Researcher: The target is the very-short-patch-repair endonuclease of Mesorhizobium sp. YR577: MTEGERKLWLELREFRRLYGIHVRRQAPLGPYIADFVIHERHLIIEVDGEHHFTATGHARDRKRDEWLASQGYKTLRFNTGELSDSFDGCVEEILRELGLMTGSEVTPTPNLSPQGGGGLC

The starting antibody Fv, numbered sequentially along each chain (H: heavy, L: light, target unprefixed), is: VH: EVQLVESGGGLVQPGGSLRLSCAASEFTFSSYSMSWVRQAPGKGLEWVSVIYSSGSTFYADSVKGRFTISRDNSKNTLYLQMNSLRAEDTGVYYCARGDNDRIDYWGQGTLVTVSS VL: DIQMTQSPSSLSASVGDRVTITCQASQDIDDYLNWYQQKPGKAPKLLIFDADNLHTGVPSRFSASGSGTDFTFTISSLQPEDIATYYCHQDFDELETFGQGTRLEIK

Backbone model:
């Protein structure tokens, strides 16, 4: 794991405790390994290295993202520069995608309240 | 309260097939992952398979290629198609709900017996 | 597959005793470890999730701790209704696994 990936993981692993969102690391999806995935939200989070700034790297990323989209997944992609220069902004983008940011127009995600939608006995 | 009711278990010969069903109620079925977990008589729990709301599926190595998990969100029903059954597939099969992969509610189970 | 090894396989204790069960993972699974209770003839029931969080409605005499590879589950004061088999479970990997179980009986 790169430094940026490790730092992001330390934030993302807390999402289960904070929001009830299970982020899996290094998850196999067909022929690919996703850096981070939230299966219940169909969201993949990728941290790209230097090879993604080449024409060959961009073509591989597009093909991968198209295949994953055909499986129902959306990919949020961050490069190491974004994570170094604007880490909090990257986390905010993830939270916004999940509907968890203040100022978002999305319906609030249920918190860790008991009785999430089940009937009462 | 979350309710999960399994059905379709029974006695089958080795090499045979069964289809298990799990009727779900009292929650929004389409929003949760669903799993099958089995238990051989007198033995521990063994995870079998999961299907996510996305449709993604994963299987234990012991059943991969023989079992197919599926769901019908319009009927609030989870299925397990079991083919090429073996004696070691004998056990109680539990339907289980996953809240962000956390298995939080279980059905009562249905017994599958694979015997000649 | 990630193997989960529980100890002991069985134990007997008296009402009021402190009971401890351990679970060891074959690799680092962070805190992706859950504990289930299965009473005789019943389906399993979630007690503890993410290594140390009590599930809704679970009595406070149940607790757990650990991260990485070594995890513990504790009943601080054993009650008669705690007769059950207890399982640890990892959901770190998509190929989830359970420990072999610990049968708990009252003396």
């Amino acid at each position: 794991m790169t430094e940026g990936e490790r730092k992001l993981w330390l934030e993302l692993r807390e999402f289960r405790r904070l929001y009830g969102i299970h982020v899996r690391r290094q998850a196999p999806l067909g022929p690919y390994i996703a850096d981070f995935v939230i299966h219940e939200r169909h969201l993949i989070i990728e941290v790209d290295g230097e090879h993604h700034f080449t024409a060959t790297g961009h073509a591989r990323d597009r093909k991968r993202d198209e295949w994953l989209a055909s499986q129902g997944y959306k990919t949020l992609r961050f490069n190491t520069g974004e994570l170094s220069d604007s880490f909090d902004g990257c986390v905010e983008e993830i939270l916004r995608e999940l509907g968890l940011m203040t100022g978002s127009e999305v319906t609030p995600t249920p918190n860790l309240s008991p009785q999430g939608g089940g009937g009462l006995c | 309260e979350v309710q999960l009711v399994e059905s379709g278990g029974g006695l089958v010969q080795p090499g045979g097939s069964l289809r298990l069903s799990c009727a779900a109620s009292e929650f929004t079925f389409s929003s949760y992952s669903m799993s099958w977990v089995r238990q051989a008589p007198g033995k521990g729990l063994e995870w079998v398979s999961v299907i996510y709301s996305s449709g993604s599926t994963f299987y234990a190595d012991s059943v991969k290629g023989r079992f197919t998990i599926s769901r019908d969100n319009s009927k609030n029903t989870l299925y397990l198609q079991m083919n090429s059954l073996r004696a070691e597939d004998t056990g109680v099969y539990y339907c289980a709900r996953g809240d962000n992969d956390r298995i939080d509610y279980w059905g009562q189970g249905t017994l599958v017996t694979v015997s000649s | 597959d990630i193997q989960m090894t529980q100890s002991p396989s069985s134990l007997s204790a008296s009402v009021g005793d402190r009971v401890t069960i351990t679970c060891q993972a074959s690799q680092d699974i962070d805190d992706y470890l859950n504990w289930y209770q299965q009473k005789p003839g019943k389906a399993p029931k979630l007690l503890i999730f993410d290594a140390d969080n009590l599930h809704t409605g679970v009595p406070s005499r149940f607790s757990a701790s650990g991260s990485g590879t070594d995890f513990t589950f504790t009943i601080s004061s054993l009650q008669p209704e705690d007769i059950a088999t207890y399982y640890c479970h990892q959901d770190f990997d998509e190929l989830e696994t359970f420990g072999q179980g610990t049968r708990l009986e009252i003396k």

Modeller: Every structure and outcome here is computed, and none is measured.

Researcher: H:Tyr52 touches Arg24 and His39, while H:Asp101 hydrogen-bonds to His22 and salt-bridges Arg24. Do H:Y52Q and H:D101T make a weaker binder?

Modeller: Yes, weaker by prediction. No reliable pose emerges, so losing the hold on Arg24 is only a possible cause.

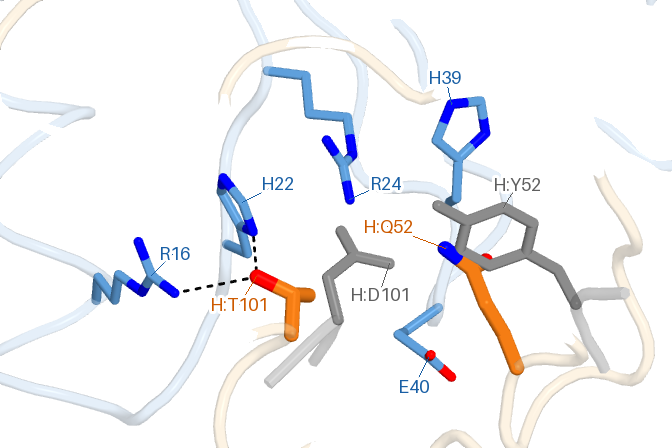
H:D101T and H:Y52Q near His22, Arg24 and His39, with old side chains gray, new ones orange and target residues blue. Only one of the repeated predictions is pictured each time, with dashes for its possible hydrogen bonds; the text follows the consensus of the predictions, so the two can differ.

Researcher: H:Ser56 hydrogen-bonds to Tyr73; L:Tyr32 touches Trp9, His22 and the Val23 backbone. Would H:S56M with L:Y32F be a step backward?

Modeller: No, a large predicted step forward, and both carry on. H:Met56 nestles against Leu29, Gln71 and Tyr73, while L:Phe32 gives up the Val23 hydrogen bond and reaches Arg16. Methionine plausibly suits that partly greasy patch, though the credit is shared.

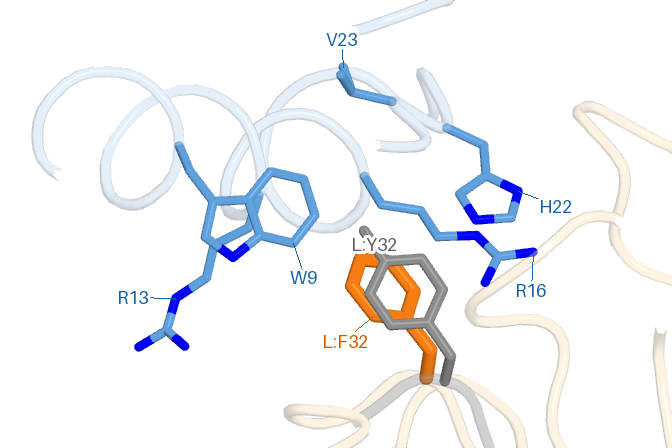
L:Y32F near Trp9, Arg16, His22 and Val23.

Researcher: H:Phe58 rests against Pro28 and His39, and H:Asp101 still pairs with Arg24. With H:F58I and H:D101H, is the binder stronger or weaker?

Modeller: Weaker, as modelled. H:Ile58 keeps only Pro28. H:His101 hydrogen-bonds to His22 and Arg24 but loses the salt bridge, which may matter more than its extra packing.

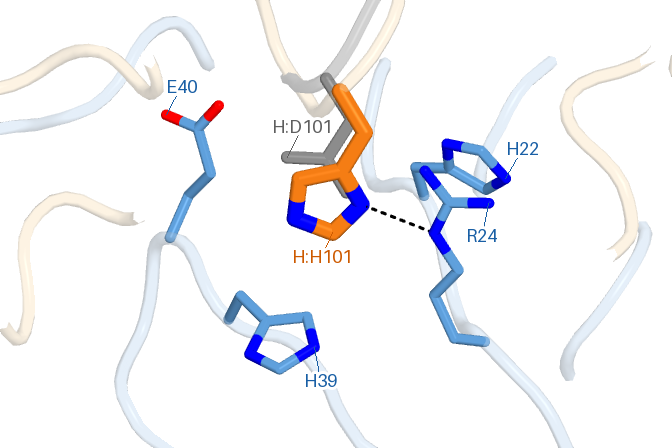
H:D101H near His22, Arg24, His39 and Glu40.

Researcher: H:Arg102 lies against Arg16, another positive charge. What happens to binding with H:R102Y?

Modeller: It is predicted to deteriorate sharply. H:Tyr102 finds no lasting contact here, so lost packing may outweigh the relief from repulsion.

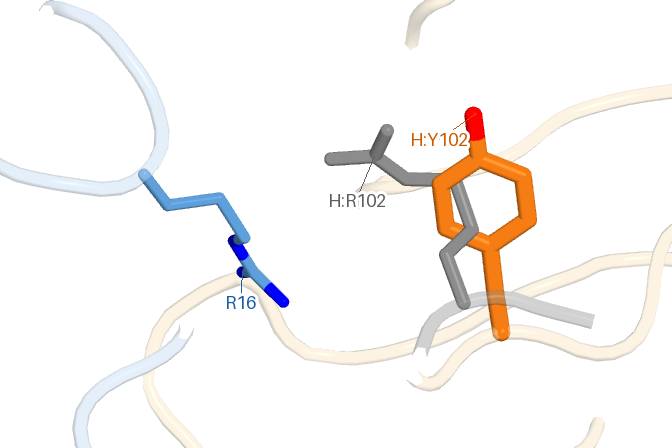
H:R102Y beside Arg16.

Researcher: H:Asn100 hydrogen-bonds to the Gly20 backbone and touches Glu40; L:Phe92 grazes Trp9, Arg24 and Arg25. Is binding increased, decreased or unchanged by H:N100K with L:F92W?

Modeller: Greatly decreased, in the prediction. H:Lys100 salt-bridges Glu40 and L:Trp92 meets Trp9, but the Gly20 hydrogen bond goes, as does H:Asp101's hold on His22. The new charge pair apparently cannot compensate.

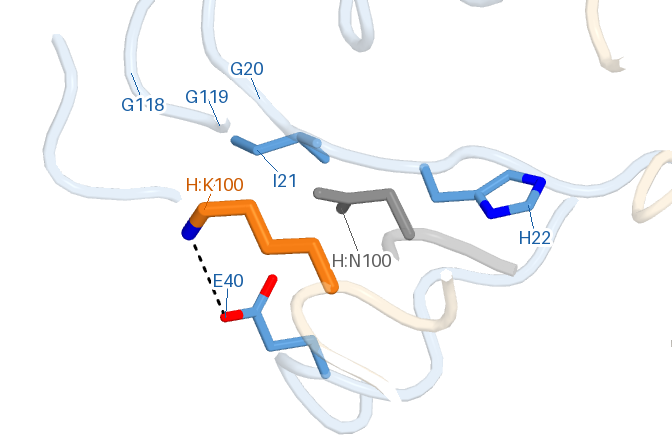
H:N100K near Gly20, His22 and Glu40.

Researcher: L:Asp91 salt-bridges Arg16 and touches His22. Does L:D91H weaken the binder?

Modeller: Yes, it is computed to be much weaker. L:His91 still touches His22, and its backbone bonds to Arg24, but the salt bridge disappears. Arg16 probably needs that negative partner.

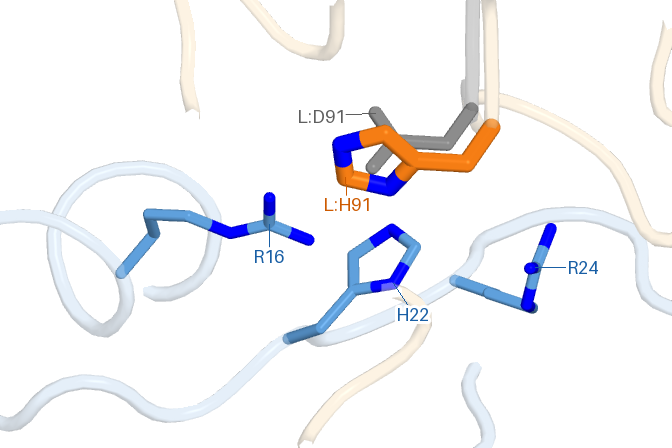
L:D91H near Arg16, His22 and Arg24.

Researcher: H:Ser53 hydrogen-bonds to His42, H:Phe58 touches Pro28 and His39, H:Asn100 meets Gly20 and Glu40, and L:Asp93's backbone bonds to Arg24. Would H:S53L, H:F58L, H:N100R and L:D93E set the binder back?

Modeller: Yes, predicted binding worsens greatly. The pose is too uncertain for contacts to explain why.

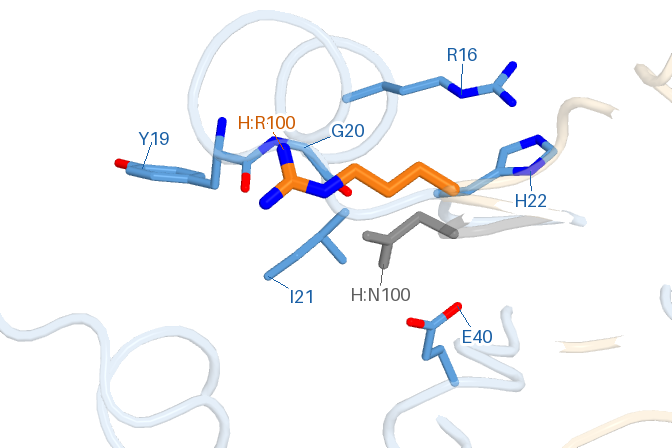
H:N100R overlaid on the earlier design's pose, near Gly20, His22 and Glu40.

Researcher: If H:N100A alone trims that asparagine beside Gly20 and Glu40, is the result stronger or weaker?

Modeller: Weaker, by prediction. H:Ala100 touches Gly20 and makes backbone bonds to Arg16 and His22, but loses Glu40. Its side chain cannot hydrogen-bond, which is the likely cost.

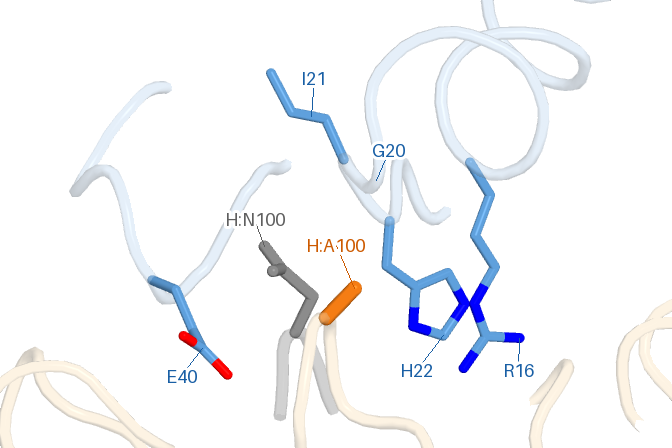
H:N100A near Arg16, Gly20, His22 and Glu40.

Researcher: L:Glu94 lies against Arg24 and hydrogen-bonds to His39. What happens with L:E94L?

Modeller: Predicted binding stays about level, so the change is not kept. L:Leu94 touches Arg24 and Pro28, perhaps trading the hydrogen bond for equally useful nonpolar contact.

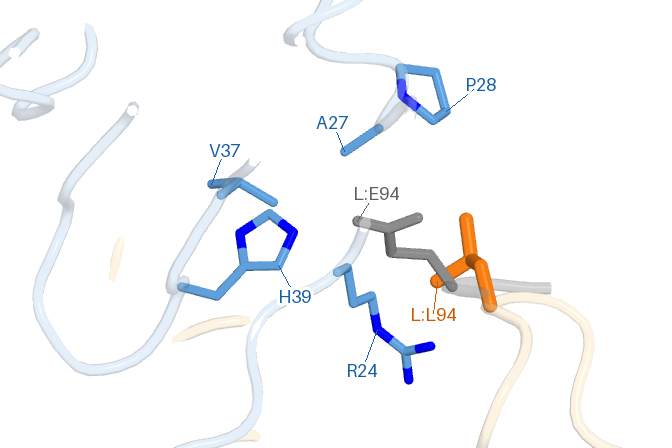
L:E94L near Arg24, Pro28 and His39.

Researcher: H:Tyr52 touches His39, H:Ser53 bonds to His42, L:Asp50 salt-bridges Arg16, and L:Asp93's backbone holds Arg24. How would you classify binding after H:Y52W, H:S53D, L:D50S and L:D93F?

Modeller: Sharply decreased, as computed. Without a trustworthy pose, no single change can be blamed.

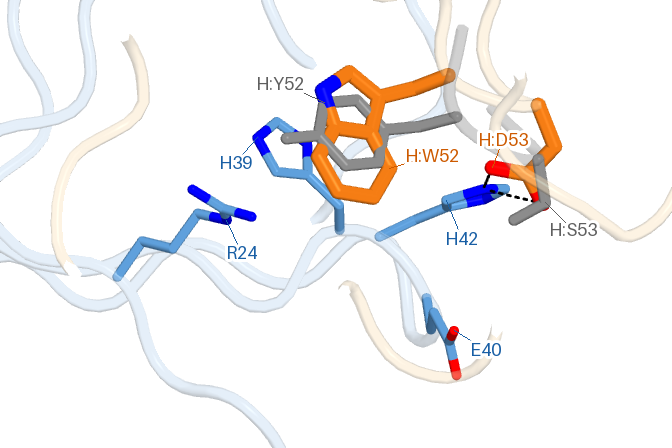
H:Y52W and H:S53D near Arg24, His39, Glu40 and His42.

Researcher: H:Phe58 touches Pro28 and His39, H:Asn100 meets Gly20 and Glu40, L:Asp50 pairs with Arg16, and L:Leu95 has no lasting contact. Do H:F58D, H:N100Q, L:D50L and L:L95P make a weaker binder?

Modeller: Not weaker; predicted stronger, in fact, and all four join the best design so far. H:Gln100 hydrogen-bonds to Arg16, His22 and Glu40, and L:Leu50 rests on Arg16. H:Asp58 only brushes Pro28, and L:Pro95 stays clear. Elsewhere, L:Asp28, L:Asp93 and L:Glu94 gain salt bridges to Arg13, Arg25 and Arg24 respectively. These bridges and glutamine's longer reach may help, but the contributions cannot be separated.

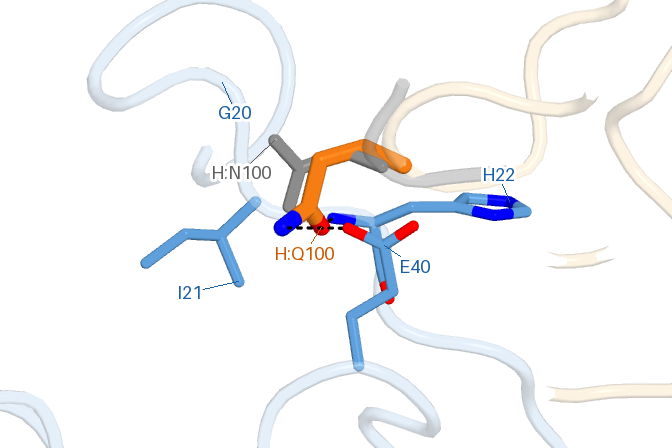
H:N100Q near Gly20, His22 and Glu40.

Researcher: L:Leu50 now touches Arg16, which L:Asp91 salt-bridges. Would L:L50S with L:D91N be a step backward?

Modeller: Yes, modelled binding worsens greatly. L:Ser50 hydrogen-bonds to Arg16, and L:Asn91 keeps its backbone bonds but loses the bridge. Although L:Asp31 picks up Arg16, charge at L:91 again seems important; the lost leucine may count too.

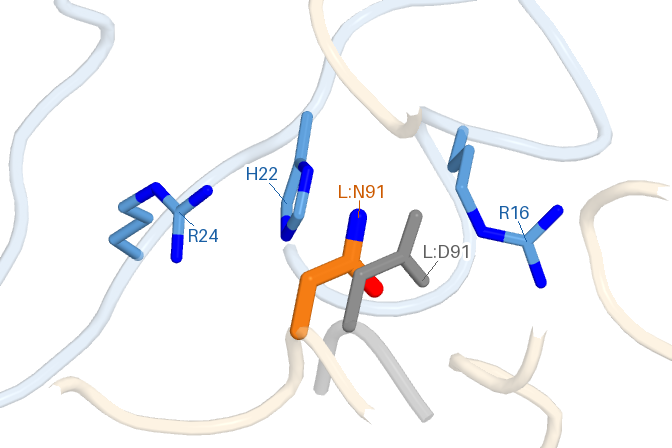
L:D91N near Arg16, His22 and Arg24.

Researcher: H:Arg102 still sits near Arg16. If H:R102Y is made on the best design so far, is the result stronger or weaker?

Modeller: Stronger, by prediction, and it is kept. This time H:Tyr102 lies against Arg16 and hydrogen-bonds to it, while L:Leu50 also reaches Arg17. The four intervening changes, perhaps especially L:D50L beside Arg16, may give the ring a place to settle.

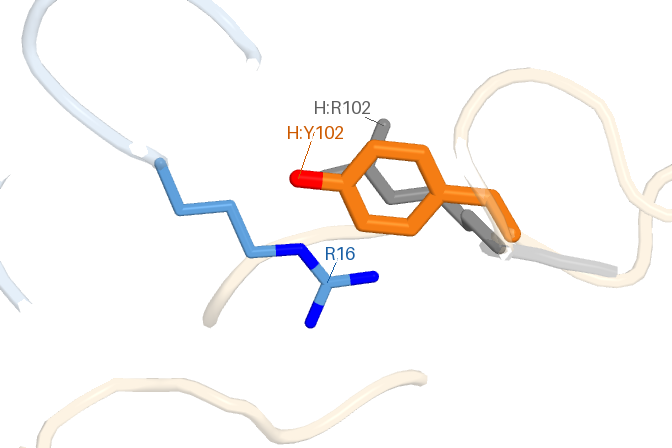
H:R102Y beside Arg16.

Researcher: H:Thr57 skims Pro28, H:Gln100 now only grazes Arg16, Gly20, His22 and Glu40, L:Asp91 salt-bridges Arg16, and L:Glu94 pairs with Arg24. Is binding increased, decreased or unchanged by H:T57A, H:Q100Y, L:D91G and L:E94P?

Modeller: Greatly decreased in the prediction, with no dependable pose. Removing two acids that pair with arginines is a plausible cause.

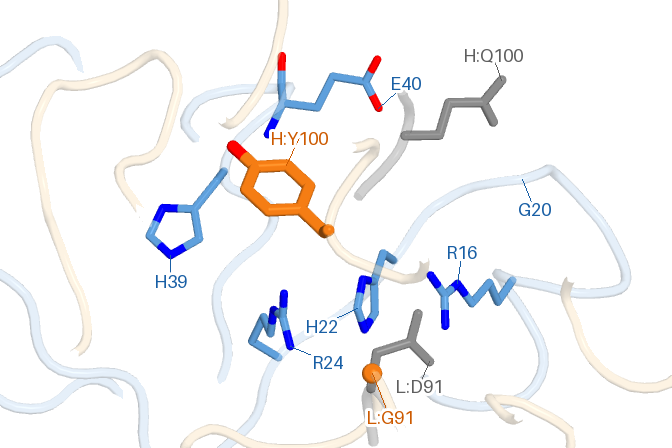
H:Q100Y and L:D91G overlaid on the earlier design's pose, near Arg16, Gly20, His22 and Arg24.

Researcher: Which design is best overall?

Modeller: The one carrying H:S56M, H:F58D, H:N100Q, H:R102Y, L:Y32F, L:D50L and L:L95P. It is predicted to bind far better than the start, with a confidently modelled interface: VH: EVQLVESGGGLVQPGGSLRLSCAASEFTFSSYSMSWVRQAPGKGLEWVSVIYSSGMTDYADSVKGRFTISRDNSKNTLYLQMNSLRAEDTGVYYCARGDQDYIDYWGQGTLVTVSS VL: DIQMTQSPSSLSASVGDRVTITCQASQDIDDFLNWYQQKPGKAPKLLIFLADNLHTGVPSRFSASGSGTDFTFTISSLQPEDIATYYCHQDFDEPETFGQGTRLEIK

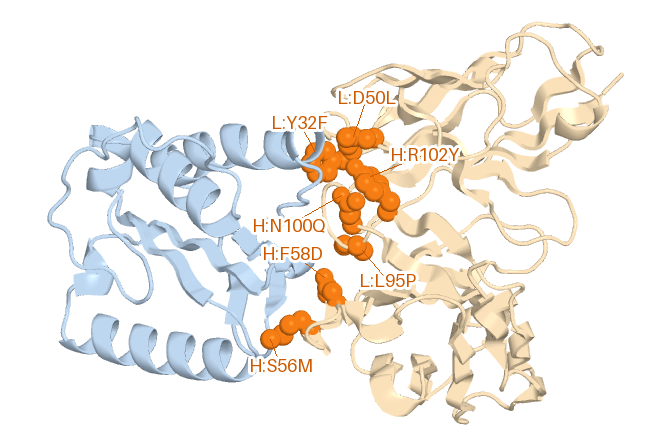
The whole final complex, with the target pale blue, the binder pale orange and changed side chains as orange spheres.

Researcher: What does this target want from a binder?

Modeller: The predictions favor acids facing its arginines. The evidence is clearest for L:Asp91 at Arg16. H:Asp101, L:Glu94 and L:Glu96 surround Arg24, though leucine is tolerated at L:94 in an earlier design, and other light-chain aspartates meet Arg13, Arg17 and Arg25.

Around those charges they favor nonpolar and aromatic packing: H:Met56 against Leu29 and Tyr73, H:Tyr52 on His39, and L:Phe32 and L:Leu50 at Arg16, although none is tested alone. Tyrosine at H:102 helps only once other changes are in place, and H:100 does best with a neutral amide.

They argue against removing the charge at L:91 or trimming H:100 to alanine. Less certainly, since these come only in combinations, they also disfavor replacing H:Tyr52 or H:Asp101, or putting a positive charge at H:100.